Nanobody design against a carboxymuconolactone decarboxylase family protein

The surface covered by the binder was a mostly helical face of a carboxymuconolactone decarboxylase family protein from Catenovulum sediminis, where hydrophobic side chains lay among polar and charged ones. Every structure and outcome here was computed, and none was measured.

Target sequence: MRQNFFSAQERATLAWTEALTKLTHDDNMDNLRTQMQRHFKDKQIVDITLAICNIDSWNRFVAGFGADVGSYQPGQYS

Starting nanobody: QVQLQESGGGSVQAGGSLKLSCAASGRPFLILSLGWFRQAPGQDREFVATIDIAGTTDYADSVKGRFTISRDNAKNTGYLQMNSLKPEDTAVYYCAARVIRAGRLSVTPAYWGQGTQVTVSS

In silico complex, binder last:
Amino acid sequence: MRQNFFSAQERATLAWTEALTKLTHDDNMDNLRTQMQRHFKDKQIVDITLAICNIDSWNRFVAGFGADVGSYQPGQYS
Amino acid sequence: QVQLQESGGGSVQAGGSLKLSCAASGRPFLILSLGWFRQAPGQDREFVATIDIAGTTDYADSVKGRFTISRDNAKNTGYLQMNSLKPEDTAVYYCAARVIRAGRLSVTPAYWGQGTQVTVSS
């Protein structure tokens, strides 16, 4: 990595991630979405949001059921 | 945990081309930025190229116009197309990525691959 600092894009993505993960809604979601739109097209924002939801779903599954979730592979339980 | 695996290295004559791949796998993650670094024997590891989620790239001056970094977010894979290779490009090439991963909200220190050898003979 070349940068020692978070870029504006990385900061917007982290703020978006934190707000979607915490869901305490102290944040102004319209403002956070506007900051994402400075760096990303709508499809990219949807794709990033889906990735965040996947991370959060996995984290919640681990919290509820324990460490074995970490060995999951796509299709493993189908 | 996130694992990075480089592939596509090998030997080529000067003026030739190679395409490196870096496949990321593991617990759910989002790659914020992906980069390539290289290390020749007796030298420090050197920045080659980086690409962020939006597709913004940066290159070391020594490779501009010859190398192209790209990424496929759906496959969690990055690429380095290396054209017009020179003997001074000979090095072990490392992939690195900064991610948001399962288990933490914050960005972790960069994950690194094991490296792939590129050898350019004159």

Numbering runs sequentially along each chain and follows no antibody scheme. At the start, the binder's CDR1 lay against target Glu10, Thr13, Ala51, Asn54, Ile55 and Trp58, and CDR2 covered target Phe40 and Ile48. CDR3 reached from target Phe6 across Leu14, Thr17 and Thr21 to Asn59, with binder Arg98 salt-bridged to target Glu10. Each round mutated the incumbent, the best binder so far, and was judged against it.

Round 1 made Ala102Ser + Ser106Met in CDR3. Ala102 had rested against target Trp58, while Ser106 had no stable contact. The pair was predicted to be beneficial and became the incumbent. In a shifted pose, Met106 lay against target Leu14 and Glu18, and Ser102 only grazed Ile55 and Asn59. The backbone hydrogen bond to target Asn59 passed from binder Gly103 to Arg101, and binder Leu105 left target Thr21. Methionine's long, flexible side chain plausibly covered nonpolar surface beyond serine's reach, though neither mutation was tested alone.

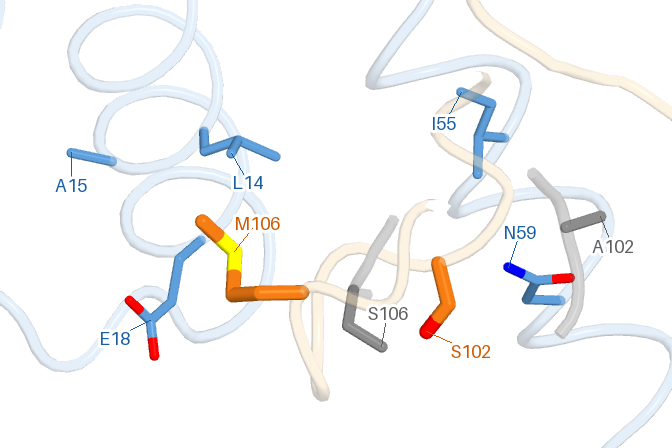
Ala102Ser + Ser106Met near target Leu14, Glu18, Ile55 and Asn59, with old side chains in gray (laid onto the new pose), new ones in orange and target residues in blue. Only one of the repeated predictions is pictured each time, with dashes for its possible hydrogen bonds; a bond that most other predictions lack is treated as absent in the text.

Round 2 combined Pro28Asn + Ser102Pro. Pro28 in CDR1 had nestled against target Asn54, Ile55 and Trp58, and Ser102 had brushed Ile55 and Asn59. Computed binding went down sharply, and the variant had no reliable pose. Losing a rigid, nonpolar ring beside the tryptophan could explain this, as could constraining CDR3 with a proline.

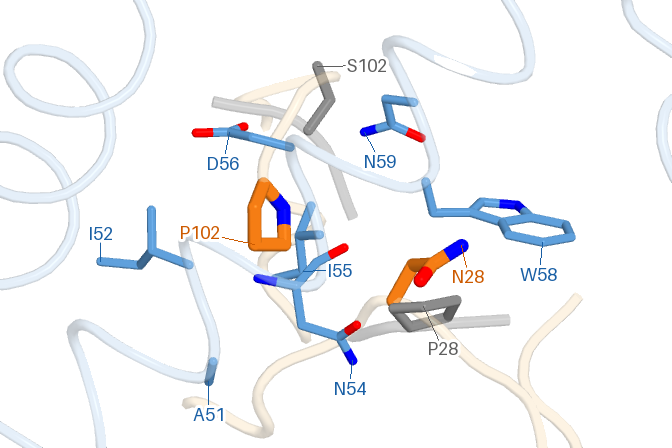
Pro28Asn + Ser102Pro laid onto the earlier pose, near target Asn54, Ile55, Trp58 and Asn59.

In round 3, Phe29Gly removed a CDR1 side chain that had only skimmed target Ile55. This was predicted to be very harmful, and the binder could not be placed with confidence. So faint a contact hardly explained the loss. The side chain may have supported the loop's shape, which a flexible glycine would loosen.

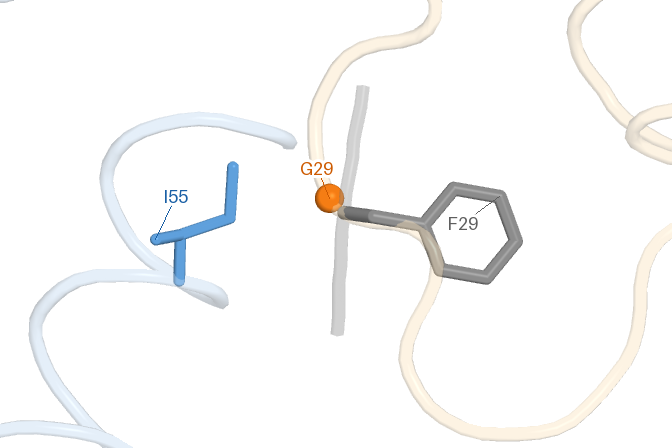
Phe29Gly laid onto the earlier pose, beside target Ile55.

Round 4 tried Ser102Tyr, at the serine lying lightly against target Ile55 and Asn59. The modelled interface deteriorated severely. No dependable pose emerged, perhaps because the aromatic ring needed more room than the site offered.

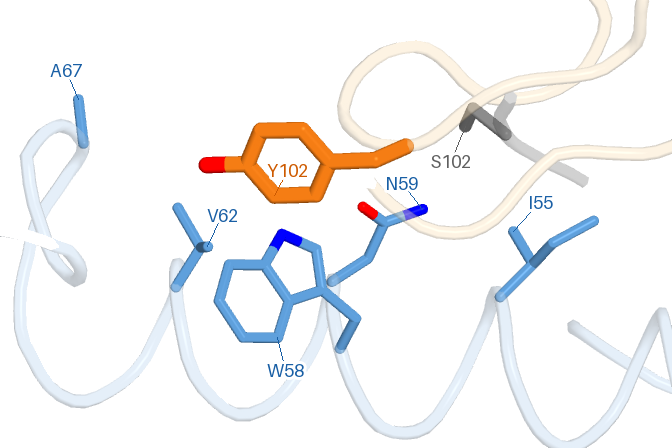
Ser102Tyr laid onto the earlier pose, near target Ile55, Trp58, Asn59 and Val62.

Round 5 made Val107Ala in CDR3. The valine had originally touched target Phe6 and Leu14, but had no lasting contact in the incumbent. Computed binding went up, and the alanine was kept. It made no stable contact either, so the contacts left the gain unexplained.

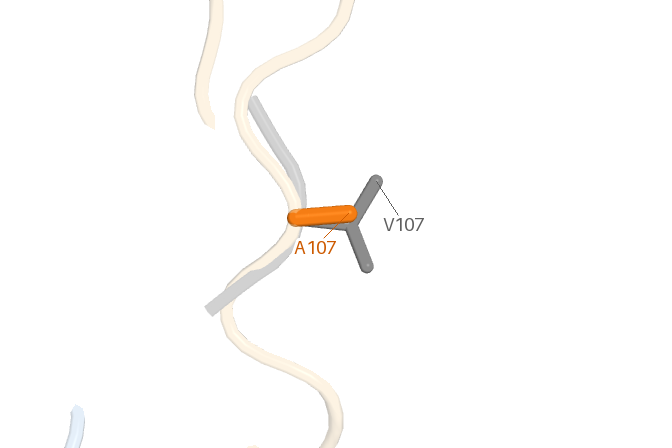
Val107Ala, with no target residue close enough to be drawn.

Round 6 brought Ile53Leu to CDR2, where the isoleucine had sat against target Phe40 and Ile48. The mutation was predicted to be helpful and was carried forward. Leucine kept the same partners, so moving the side chain's branch point probably gave a better fit to this hydrophobic patch.

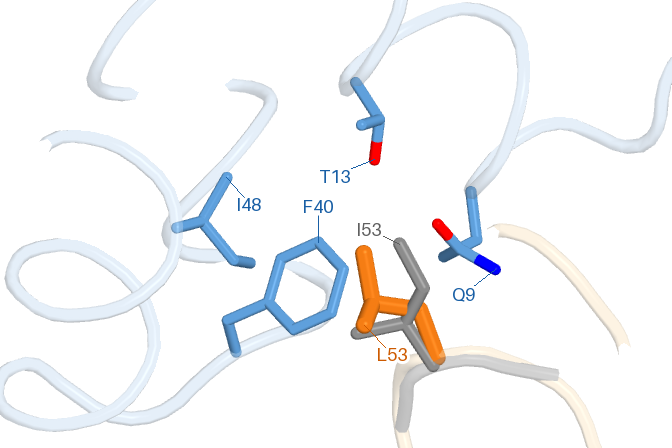
Ile53Leu among target Gln9, Thr13, Phe40 and Ile48.

Round 7 paired Phe29Leu + Arg101Leu. Phe29 had grazed target Ile55, and Arg101 had hydrogen-bonded to target Asn59 through its backbone. The modelled interface improved, giving a new incumbent. Both leucines preserved those contacts, as a backbone bond need not depend on the side chain. Binder Arg27 traded a hydrogen bond to the backbone of target Ala67 for one to Asn59. Target Gln9 gained a contact with binder Asp52 and a hydrogen bond to the backbone of Leu53. The benefit may have come from this resettling of the loops, but could not be assigned to either mutation.

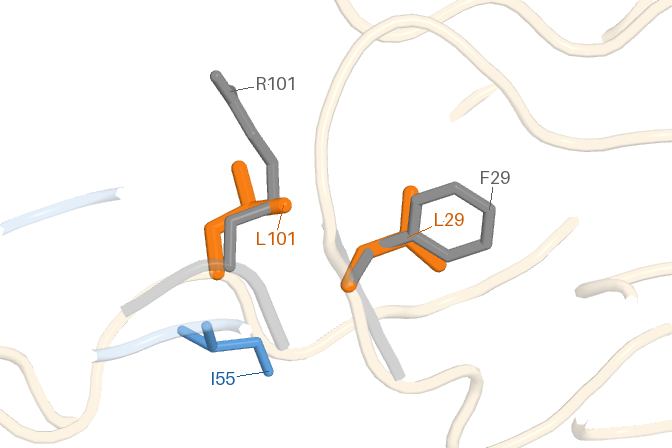
Phe29Leu + Arg101Leu, with target Ile55.

Round 8 introduced Leu32Ala + Gly103Asp. Leu32 in CDR1 had leaned on target Thr13, while Gly103 in CDR3 had lain loosely along Thr17, Glu18, Thr21 and Lys22. The combination was predicted to be strongly deleterious. Ala32 merely brushed target Gln9 and Glu10, and Asp103 found no steady partner. Binder Met106 lost target Leu14, and binder Thr108 lost both Phe6 and Leu14, although Arg98 gained Phe6. Trimming the leucine or placing an acid near target Glu18 might each have unseated CDR3.

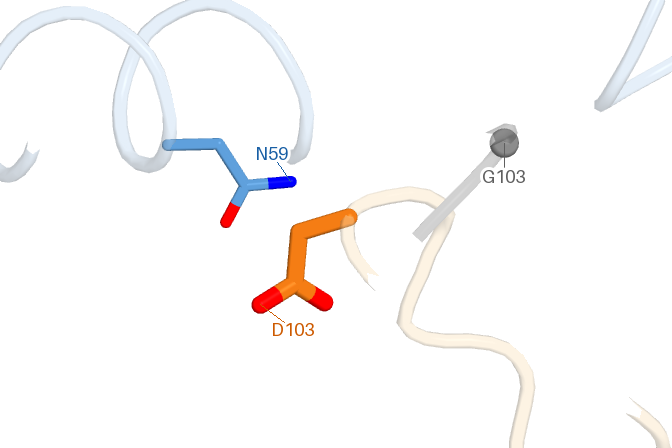
Gly103Asp near target Asn59, with the old binder laid onto the new pose.

Round 9 tested Leu30Asn + Ala107Val. Leu30 in CDR1 had made light contact with target Thr13, Ile48, Ala51 and Ile55, and Ala107 with Leu14. Computed binding fell steeply, leaving no trustworthy pose. Earlier designs had been posed successfully with Val107, so suspicion fell more on the polar asparagine in largely nonpolar surroundings.

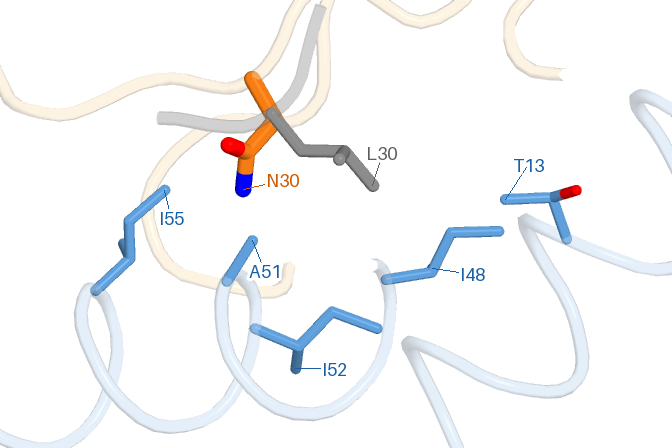
Leu30Asn near target Thr13, Ile48, Ala51 and Ile55.

In round 10 the mutations were Arg27Ile + Ile100Trp. Arg27 in CDR1 had lain against target Trp58 and hydrogen-bonded to Asn59, and Ile100 in CDR3 had touched target Leu14. Together they were predicted to be highly harmful, and no convincing complex formed in the model. Isoleucine could not supply arginine's side-chain hydrogen bond, and tryptophan may have been too bulky beside Leu14. Either could have been responsible.

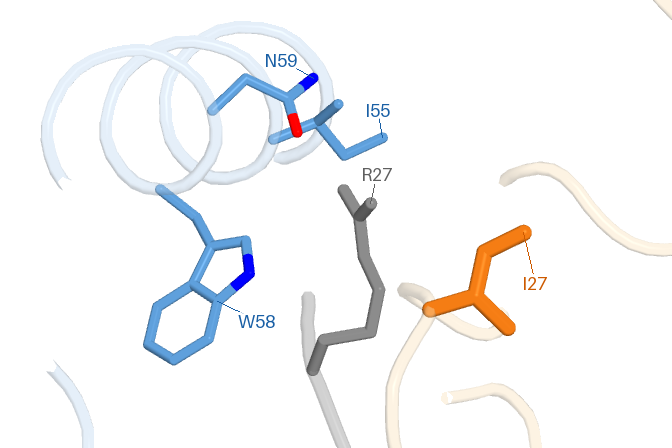
Arg27Ile laid onto the earlier pose, near target Ile55, Trp58 and Asn59.

Round 11 made Ala54Ile in CDR2. The alanine had touched target Phe40 and formed a backbone hydrogen bond to Gln44. The modelled interface deteriorated. Ile54 still met Phe40, but the Gln44 bond disappeared, as did the links from binder Asp52 and Leu53 to target Gln9. Binder Arg98 picked up target Met1 and Phe6. The larger, branched side chain probably nudged CDR2 away from its polar partners.

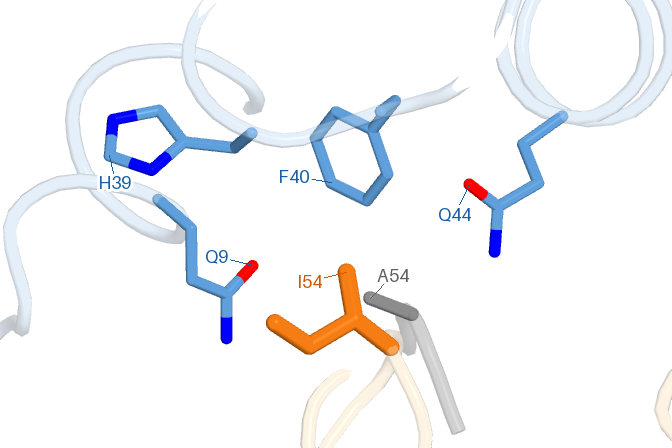
Ala54Ile near target Gln9, His39, Phe40 and Gln44.

Round 12 tried Leu30Phe, at the leucine loosely bordered by target Thr13, Ile48, Ala51 and Ile55. It was predicted to be deleterious. Phenylalanine pressed more firmly against Thr13, Ile48 and Ala51, so the contacts alone did not account for the result. A rigid ring may have filled the space at some cost in fit.

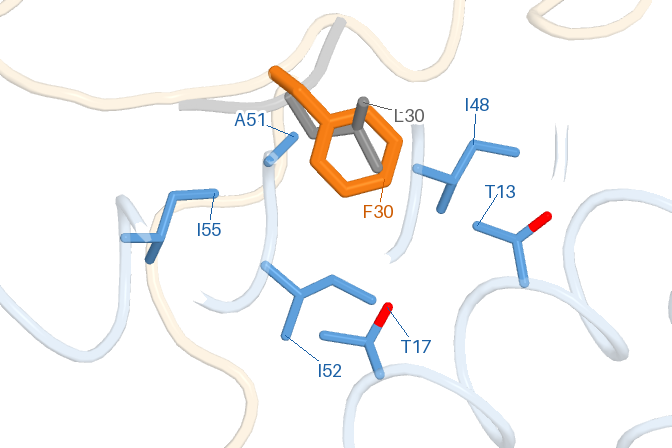
Leu30Phe among target Thr13, Ile48, Ala51 and Ile55.

Round 13 made Ser102Arg, where the serine now skimmed target Thr17, Ile55 and Asn59. Computed binding went down. Arginine only brushed Ile55 and Asn59, while binder Arg98 gained target Met1. The long, charged side chain found no salt bridge and, like tyrosine before it, was perhaps too large.

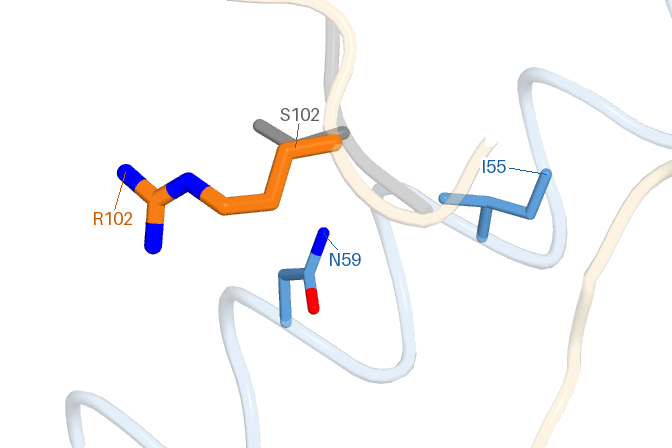
Ser102Arg beside target Ile55 and Asn59.

With Leu30Ser, round 14 again replaced the leucine that grazed target Thr13, Ile48, Ala51 and Ile55. The change was predicted to be severely harmful, and the pose became uncertain. As a single mutation, it suggested that Leu30 mattered more than its light contacts implied, probably by filling a nonpolar space that a small, polar serine could not.

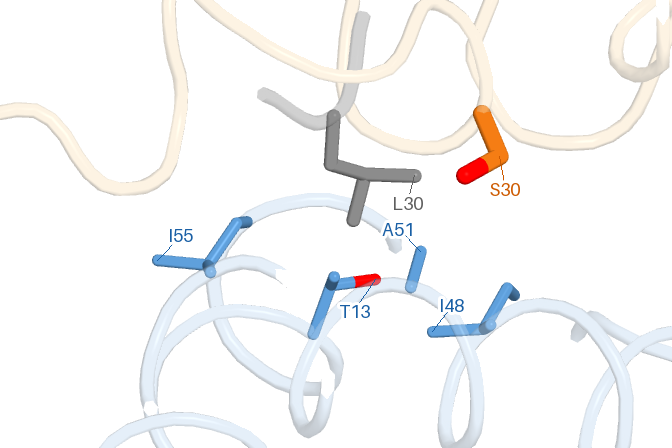
Leu30Ser laid onto the earlier pose, near target Thr13, Ile48, Ala51 and Ile55.

Round 15 joined Leu30Tyr + Gly103Thr. Leu30 had those same light contacts, and Gly103 had skirted target Thr17, Glu18, Thr21 and Lys22. The modelled interface deteriorated greatly, and the pose shifted. Tyr30 met target Thr13, Ala51, Ile52 and Ile55 and hydrogen-bonded to Thr17. Thr103 lay against target Thr17 and Ile55 and hydrogen-bonded to Thr21 and Asp56, while binder Arg98 gained target Phe6. The richer contacts did not explain the decline, though the added bulk may have forced a less favorable seating.

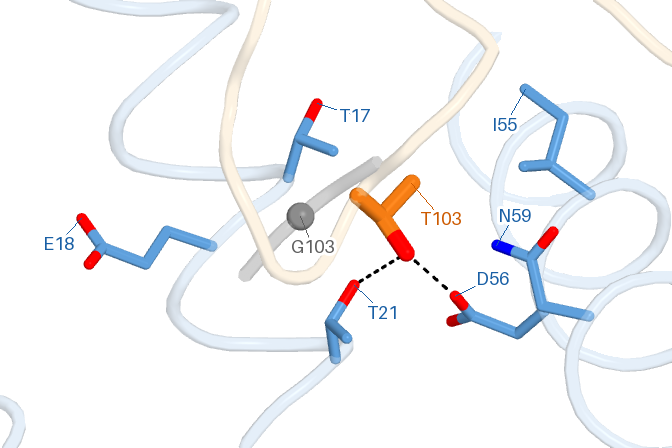
Gly103Thr near target Thr17, Thr21, Ile55 and Asp56.

Round 16 made Leu29Phe + Leu53Asp. Leu29 had brushed target Ile55, and Leu53 had covered target Phe40 and Ile48 while its backbone bonded to Gln9. Computed binding dropped a long way. Phe29 grazed Ile55 as before. Asp53 kept Phe40 and hydrogen-bonded to target Thr13, but lost Ile48 and Gln9. Binder Ala54 lost its bond to target Gln44, although Arg98 and Ile100 gained target Phe6 and Thr17, respectively. Since earlier incumbents had carried Phe29, a charge on the hydrophobic patch was the likelier cause.

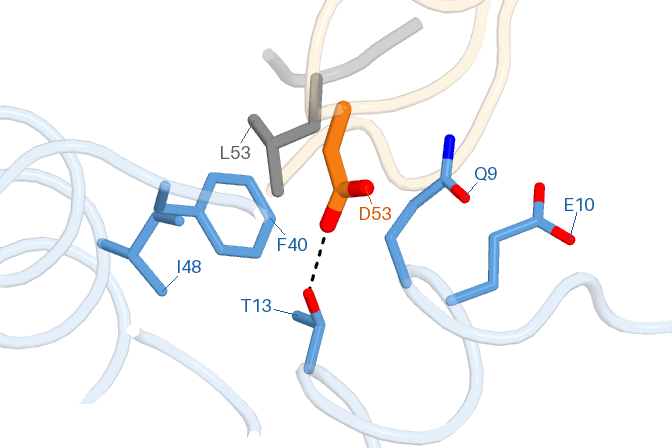
Leu53Asp near target Gln9, Thr13, Phe40 and Ile48.

The best design overall was the round 7 incumbent, carrying Phe29Leu + Ile53Leu + Arg101Leu + Ala102Ser + Ser106Met + Val107Ala. Its modelled interface was confident, and it was predicted to bind far better than the start.

Final nanobody: QVQLQESGGGSVQAGGSLKLSCAASGRPLLILSLGWFRQAPGQDREFVATIDLAGTTDYADSVKGRFTISRDNAKNTGYLQMNSLKPEDTAVYYCAARVILSGRLMATPAYWGQGTQVTVSS

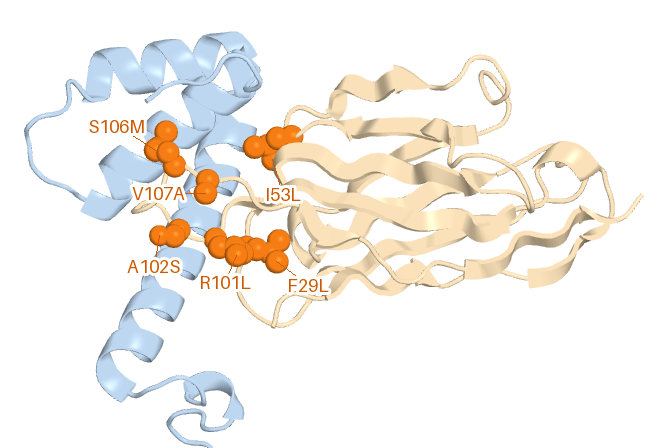
The whole final complex, with the target in pale blue, the binder in pale orange and side chains that differ from the start as orange spheres.

The predictions favored moderately sized nonpolar side chains over this target's hydrophobic patches. Binder Leu53 suited target Phe40 and Ile48, Leu30 suited the space near Ala51 and Ile55, and Ile100, Met106 and Thr108 covered Leu14, with Thr108 also reaching Phe6. Binder Arg27 and Pro28 against target Trp58, and Leu32 against Thr13, also carried the interface, although they were only mutated in pairs. The favored polar links were binder Arg98 to target Glu10, Arg27 and the Leu101 backbone to Asn59, Asp52 and the Leu53 backbone to Gln9, and the Ala54 backbone to Gln44.

Elsewhere on the binder, the predictions favored small residues at 54, 102 and 107, and a hydrophobic side chain at 29. They argued against glycine at 29, polar or aromatic residues at 30, and bulk at 54 or 102. Less firmly, because the evidence came from paired mutations, they disfavored an acid at 53 and replacing the glycine at 103.